Substitutions in an antibody Fv against a Helicobacter short chain alcohol dehydrogenase

The target is a short chain alcohol dehydrogenase from Helicobacter.

Target sequence: MKKYILVTGATSGFGLEITKAFLKEGFMVFGTGRRIEVLKELQNNYHDSFIPLCFDIQNKNATEQAINKVFSTTKQIDCLINNAGLALGLEKAFECDLDDWEVMIETNIKGLLRITRLILPQMVINKPPPNKKLLQKALLLFLNFRF

Starting Fv, with each chain numbered sequentially: VH: EVQLVESGGGLIQPGGSLRLSCAASGLTLSDFSMSWVRQAPGKGLEWVSVINVVGQAFYADSVKGRFTISRDNSKNTLYLQMNSLRAEDTAVYYCARLFRSKNSWGQGTLVTVSS VL: DIQMTQSPSSLSASVGDRVTITCQASQDIDSWLNWYQQKPGKAPKLLIYDASKLQTGVPSRFSGSGSGTDFTFTISSLQPEDIATYYCQQKWKSPYTFGQGTRLEIK

Backbone model:
């Protein structure tokens, strides 16, 4: 039986390495990102095993459309890897660009919550998660990558 | 310079088996997915199979269960094992790298399935 | 399977003409489409990848456009060396099907 993993931020850094590791282990991987060129290269290397989702997770409507594509392909996501995130600005607080803070909130908090809220109900209905170690590993990678 | 050289084509009776080889130079096969594409005489192109970078294979329905794509990374060679051959498998078979702008084709090898 | 329908199946045009070939996918393939040129007795040659990107070394008179299900390949000013058969190929999902081909001749 095919197992499906969704990796957010699959085009760079830890997200890319996580994606490759799951693909090597025989998983089907949905990978999100904004960089279509990297997503196309992954698909050309892994073909049907890698399913690209090119969108900006800050965009609510695009996120919903992408998750609809996920569920048109499979009824089950076995693991969700919330890796997408960014840090903008390293200025002192009184010199920070408030727009940078808004983008980080939209990506790191709202984007993550939207994807999680759209995916989790299906994962709960379709039985227990496949592996607690995978969930713990994903959480650790998210925290480490961001900081 | 990338070169892909197919070999192993020939005349075979229906129900027979044949193994095609594709020797690669100027690229490392393990870095790319590799494909077989065929073209029946006077007809269009038909995608046959691909093997991805981790060794998973995908096939056209017309050959699934009869053909097996594989590679030997130590010899930098791609293979197509063709079993239970039929007259409609008669074609020129191309070995190809179909990786976006990195697109390379061999010269093709003719397989004729006839009694 | 995703069906790729090319139009026209054959075409005759004069040197200097603008030539247009279309390709229609049976389902949304985004921009995951290639265009190839094949001359008799030769392997196909990639002209356009990802629907609209010109391959290195291909003359700028060749172009591609489209996304979703409808794609267009254009030769802006036909040259004698452009006599060939042209194929589209979707790269969205295996099997990576080709169109049936468009044979182009010079009047």
């Amino acid at each position: 039986m095919k197992k499906y993993i969704l990796v957010t931020g699959a085009t760079s850094g830890f997200g890319l390495e996580i994606t490759k590791a799951f693909l090597k282990e025989g998983f089907m991987v949905f990978g999100t990102g904004r960089r279509i060129e990297v997503l196309k290269e992954l698909q050309n290397n892994y073909h049907d095993s890698f399913i690209p989702l090119c969108f900006d997770i800050q965009n609510k409507n695009a996120t919903e459309q992408a998750i609809n594509k996920v569920f048109s392909t499979t009824k089950q996501i076995d693991c969700l890897i919330n890796n997408a995130g960014l840090a903008l600005g390293l200025e002192k607080a009184f010199e920070c660009d408030l727009d940078d803070w808004e983008v980080m909130i939209e990506t790191n908090i709202k984007g993550l919550l939207r994807i999680t809220r759209l995916i989790l109900p299906q994962m709960v209905i379709n039985k227990p998660p496949p592996n607690k170690k995978l969930l713990q590993k994903a959480l650790l990678l998210f925290l480490n990558f961001r900081f | 310079e990338v070169q892909l050289v197919e070999s192993g084509g020939g005349l075979i009776q229906p129900g027979g088996s044949l193994r095609l080889s594709c020797a690669a130079s100027g690229l490392t096969l393990s870095d790319f997915s590799m494909s077989w594409v065929r073209q029946a005489p006077g007809k269009g192109l038909e995608w046959v199979s691909v093997i991805n970078v981790v060794g998973q294979a995908f096939y056209a329905d017309s050959v699934k269960g009869r053909f097996t794509i594989s590679r030997d990374n130590s010899k930098n060679t791609l293979y197509l094992q063709m079993n239970s051959l039929r007259a409609e498998d008669t074609a020129v078979y191309y070995c190809a790298r179909l990786f976006r702008s990195k697109n390379s084709w061999g010269q093709g090898t003719l397989v004729t399935v006839s009694s | 399977d995703i069906q790729m329908t090319q139009s026209p199946s054959s075409l005759s045009a004069s040197v200097g003409d603008r030539v247009t070939i279309t390709c229609q996918a049976s389902q949304d393939i985004d921009s995951w489409l290639n265009w190839y040129q094949q001359k008799p007795g030769k392997a196909p040659k990639l002209l356009i990848y990802d629907a609209s990107k010109l391959q290195t070394g291909v003359p700028s008179r060749f172009s591609g456009s489209g996304s979703g299900t409808d794609f267009t390949f254009t030769i802006s000013s036909l040259q004698p060396e452009d006599i060939a058969t042209y194929y589209c190929q979707q790269k969205w999902k295996s099997p990576y099907t080709f169109g049936q081909g468009t044979r182009l001749e010079i009047k």

All structures and binding effects here are model predictions, and experiments might show something different.

The first candidate put isoleucine in place of VH Ser33, in CDR-H1. Computed binding went down sharply. The serine had hydrogen-bonded to the target's Asn44 backbone and to His47, which it also lay against. With isoleucine the complex could not be modelled reliably, perhaps because a bulkier side chain with no hydroxyl suits this polar spot badly.

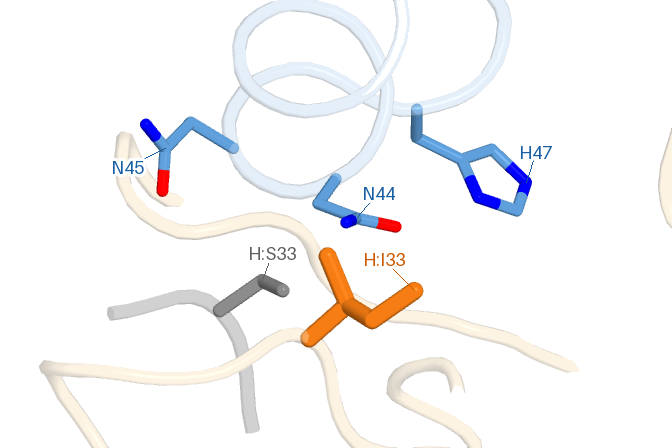
Isoleucine (orange) in place of VH Ser33 (gray), with target Asn44, Asn45 and His47 (blue). These views use one predicted model apiece and draw its polar contacts as dashes; the text follows the consensus of the predictions, so the two can differ.

The next candidate combined asparagine in place of VH Phe99, in CDR-H3, with arginine in place of VL Lys93, in CDR-L3. It was a better predicted binder and became the current lead. The phenylalanine had rested on the target's Glu41, Asn44 and Asn45, whereas asparagine touched only Asn44. Lys93 had just grazed target Asp48, but arginine packed against it, formed a salt bridge and hydrogen-bonded to its backbone. Both substitutions plausibly suit this polar surface, though neither was tested alone.

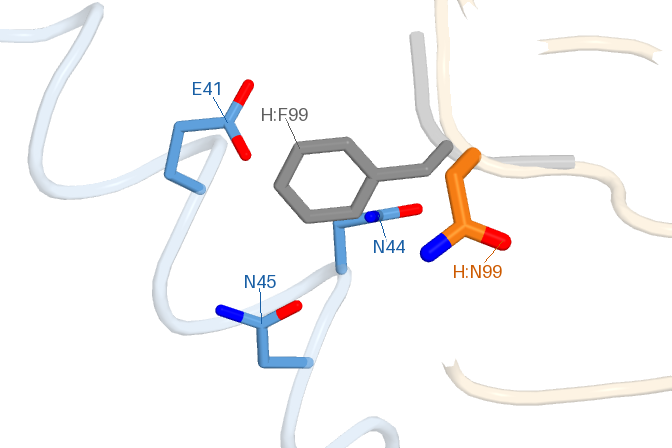
Asparagine in place of VH Phe99, with target Glu41, Asn44 and Asn45.

Glycine in place of VH Val54, together with aspartate in place of VL Ser94, had a strongly negative predicted effect. The valine, in CDR-H2, had packed against target Lys24 and Tyr46, which glycine hardly reached. In CDR-L3, aspartate gained a hydrogen bond to target His47 but gave up the serine's bonds to Asp48 and set one negative charge beside another. Lost packing and repulsion could both have contributed.

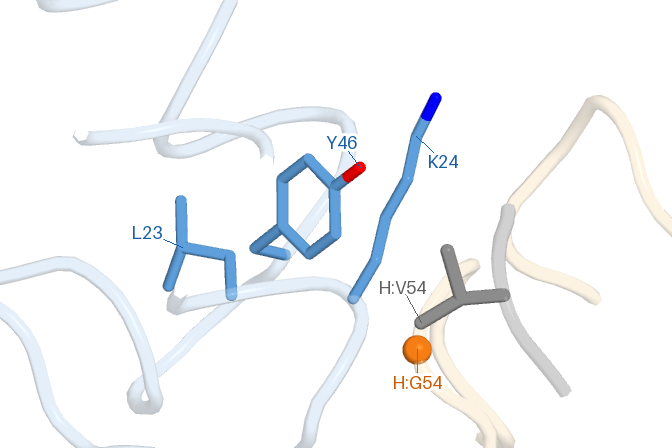
Glycine in place of VH Val54, with target Leu23, Lys24 and Tyr46.

Another candidate carried threonine in place of VH Ser33 and glycine in place of VL Ser94. It was expected to be a weaker binder than the current lead. Threonine hydrogen-bonded to the backbone of target Asn44 and Asn45 but lost the serine's hold on His47. Glycine kept the backbone hydrogen bond to target Asp48, with no hydroxyl to supply the side-chain one. Either loss may have mattered.

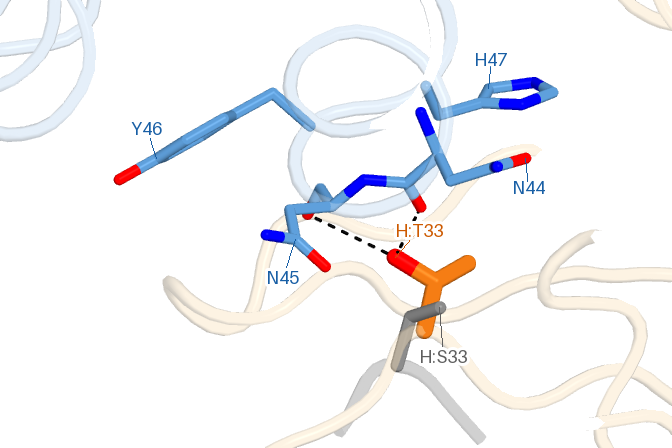
Threonine in place of VH Ser33, with target Asn44, Asn45, Tyr46 and His47.

Asparagine in place of VH Gln56 was paired with glycine in place of VL Asp50, and the pair was predicted to weaken binding greatly. The glutamine, in CDR-H2, had hydrogen-bonded to target Ser49. The aspartate, in CDR-L2, had formed a salt bridge with target Lys40, despite lying near the like-charged Glu37. No trustworthy pose emerged, so a shorter amide and a missing charge both remain possible causes.

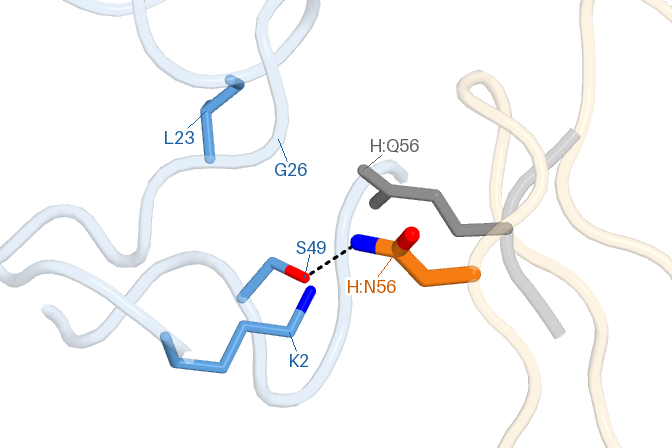
Asparagine in place of VH Gln56, with target Lys2, Leu23, Gly26 and Ser49.

With tyrosine in place of VL Trp32, in CDR-L1, computed binding went up, and this candidate became the current lead. The tryptophan had touched target Ile36, Lys40 and Pro52 and hydrogen-bonded to Gln43. Tyrosine packed against Lys40 and Gln43, while CDR-H2 lost contacts with target Asn45, Tyr46 and Ser49. The smaller ring may sit more comfortably against the helix, but the contacts do not account for the gain.

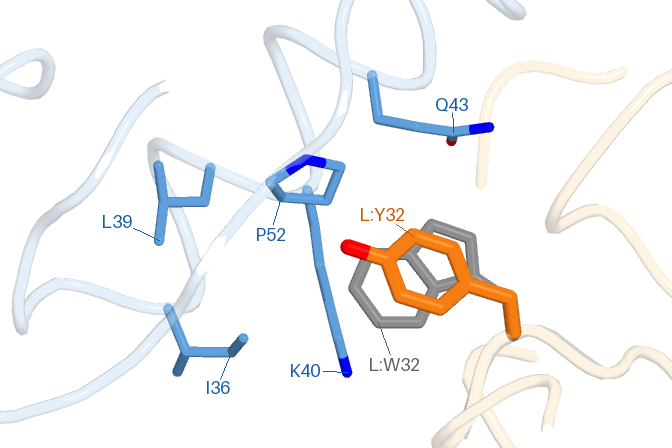
Tyrosine in place of VL Trp32, with target Ile36, Leu39, Lys40, Gln43 and Pro52.

Isoleucine in place of VH Val53, in CDR-H2, left predicted binding about the same, and the current lead stayed. Both branched hydrophobic side chains lay against target Asn45 and Tyr46, so the extra carbon apparently fitted without adding anything useful.

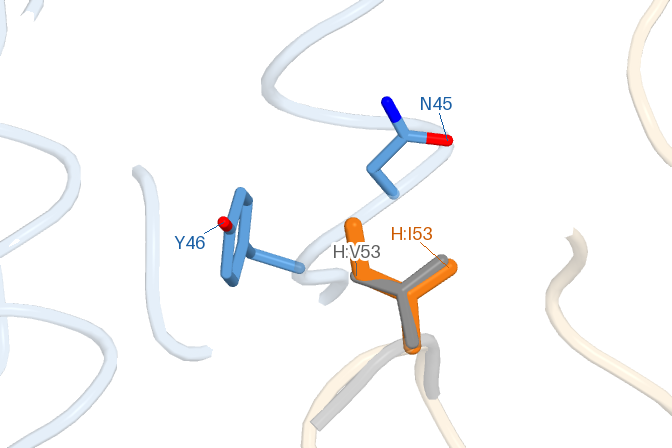
Isoleucine in place of VH Val53, with target Asn45 and Tyr46.

Aspartate in place of VH Gly55, in the same loop, had an essentially neutral predicted effect and was not kept. Neither residue made lasting contact with the target, which probably left the new charge with nothing to attract or repel.

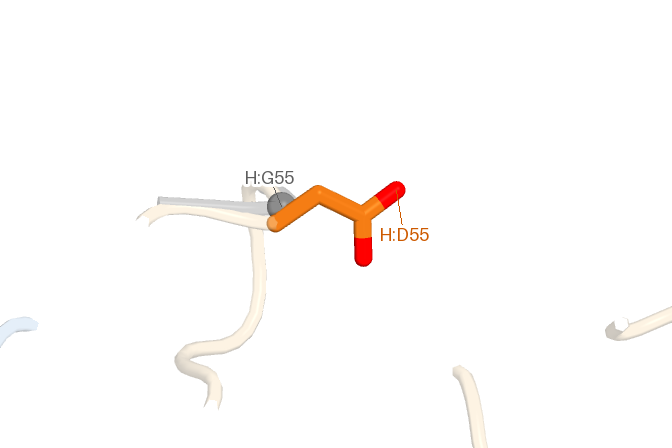
Aspartate in place of VH Gly55, with no target residue near enough to draw.

A candidate with phenylalanine in place of VH Ser33 and serine in place of VL Tyr32 was a far poorer predicted binder. It gave no dependable model of the complex. A large ring replaced the hydroxyl that bonded to target Asn44 and His47, while the ring covering target Lys40 and Gln43 was removed. Crowding at VH position 33 would fit the isoleucine result, but the two substitutions cannot be separated here.

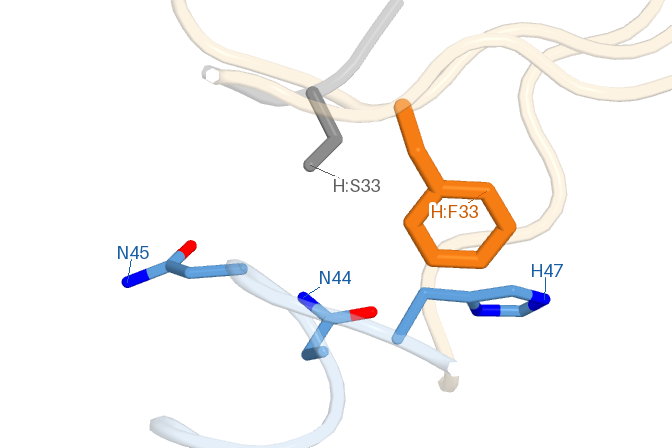
Phenylalanine in place of VH Ser33, with target Asn44, Asn45 and His47.

Computed binding hardly moved with isoleucine in place of VL Asp30, in CDR-L1, so the current lead was retained. Neither side chain engaged the target consistently. VL Trp92 lost its contact with target Lys69, at no evident cost.

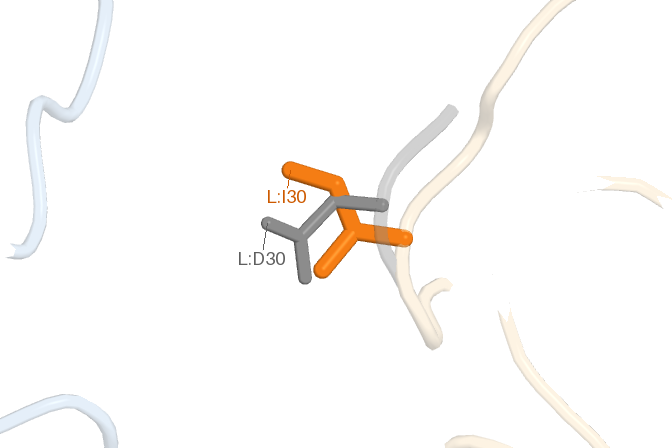
Isoleucine in place of VL Asp30, with no target residue near enough to draw.

Glutamate in place of VL Trp92, in CDR-L3, was predicted to weaken binding severely. The tryptophan had packed against target Pro52 and Lys69 and hydrogen-bonded to Gln43 through its own backbone. The glutamate version could not be placed on the target with confidence. Since the Lys69 contact had seemed dispensable, the likelier loss was the broad ring over Pro52, for which a flexible, charged side chain is a poor replacement.

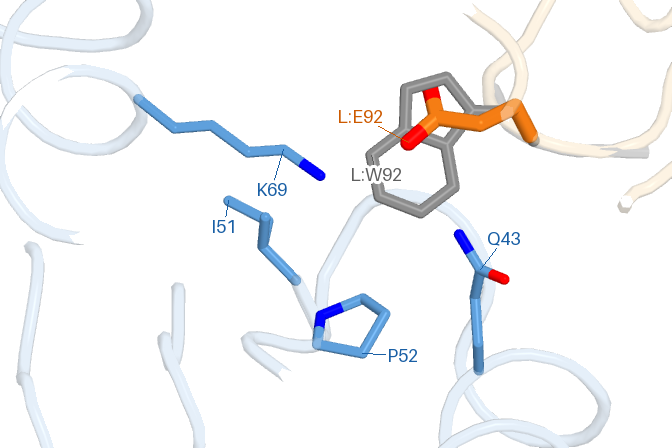
Glutamate in place of VL Trp92, with target Gln43, Ile51, Pro52 and Lys69.

Asparagine in place of VH Arg100, combined with tyrosine in place of VL Ser31, sent computed binding far down. From CDR-H3, the arginine had formed salt bridges with target Glu37 and Glu41 and packed against Lys40 and Asn44. The short, neutral asparagine only brushed Asn44. In CDR-L1, tyrosine lost the serine's hydrogen bond to target Lys40. CDR-H2 regained contacts with target Asn45 and Tyr46, but these apparently could not compensate.

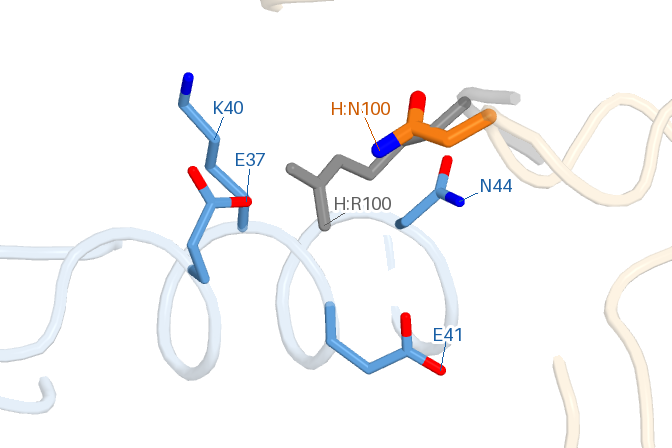
Asparagine in place of VH Arg100, with target Glu37, Lys40, Glu41 and Asn44.

Leucine in place of VH Arg100, on its own, made a poorer predicted binder. It still packed against target Asn44, but the salt bridges were gone, as was the neighboring VH Asn99's hydrogen bond to Asn44. Both replacements for this arginine removed its charge and reach, suggesting that pairing with the target's glutamates outweighs any repulsion from its nearby Lys40.

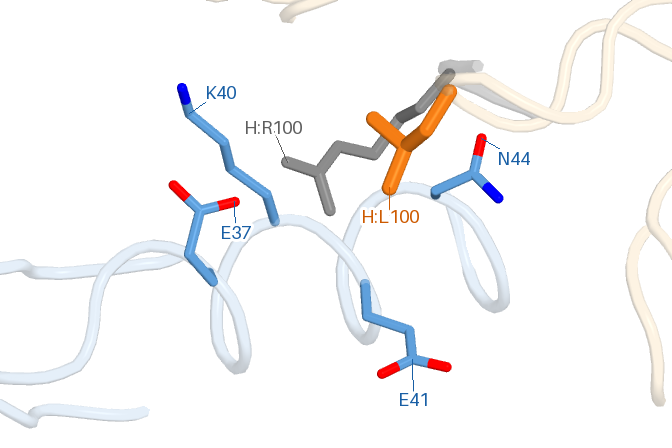
Leucine in place of VH Arg100, with target Glu37, Lys40, Glu41 and Asn44.

Threonine in place of VL Lys91 came with glycine in place of VL Ser94, both in CDR-L3. The predicted effect was negative. Threonine preserved the backbone hydrogen bond to target Gln43, while glycine again lacked the side-chain bond to Asp48. VH Ser33 also lost contact with target His47. Both candidates containing this glycine had lower computed binding, which hints that the hydroxyl matters, though each carried another substitution.

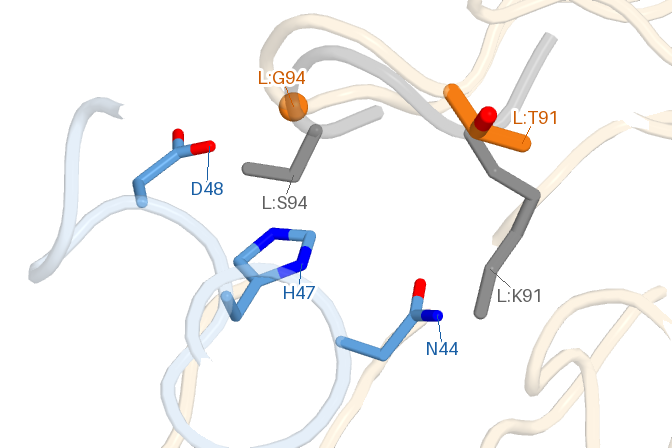
Glycine in place of VL Ser94 and threonine in place of VL Lys91, with target Asn44, His47 and Asp48.

The best design overall carried asparagine in place of VH Phe99, arginine in place of VL Lys93 and tyrosine in place of VL Trp32. It was expected to be a much stronger binder than the starting Fv, with moderate confidence in the modelled interface. VH Asn99 now hydrogen-bonded to target Asn44, but the salt bridge from VL Arg93 was no longer among the steady contacts, leaving its contribution uncertain.

Final sequences: VH: EVQLVESGGGLIQPGGSLRLSCAASGLTLSDFSMSWVRQAPGKGLEWVSVINVVGQAFYADSVKGRFTISRDNSKNTLYLQMNSLRAEDTAVYYCARLNRSKNSWGQGTLVTVSS VL: DIQMTQSPSSLSASVGDRVTITCQASQDIDSYLNWYQQKPGKAPKLLIYDASKLQTGVPSRFSGSGSGTDFTFTISSLQPEDIATYYCQQKWRSPYTFGQGTRLEIK

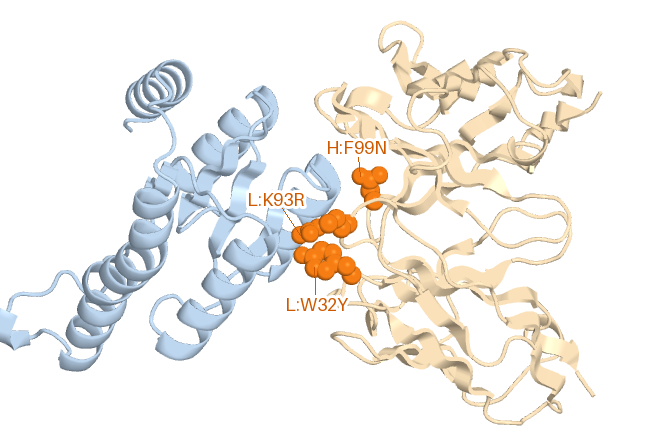
The final complex, with the target in pale blue, the binder in pale orange and the substituted side chains as orange spheres.

The predictions favor a binder that matches the polar character of the target's helix from Glu37 to Tyr46 and the loop after it. The clearest preferences, backed by single substitutions, are a small hydroxyl at VH Ser33 for target Asn44 and His47, a long positive side chain at VH Arg100 for Glu37 and Glu41, and a large aromatic ring at VL Trp92 over Pro52. At VL position 32, tyrosine is preferred to tryptophan against target Lys40 and Gln43.

More tentatively, because the evidence comes from paired substitutions, they favor VH Asn99 beside target Asn44, VL Ser94 and Arg93 near Asp48, VL Asp50 and Ser31 at Lys40, the longer amide of VH Gln56, and hydrophobic packing from VH Val54 on Tyr46. VH position 53 accepts valine or isoleucine, and the substitutions at VH position 55 and VL position 30 made little difference. The changes to avoid are bulk at VH position 33, a neutral residue at VH position 100, an acid replacing VL Trp92 and, probably, an acid or glycine at VL position 94.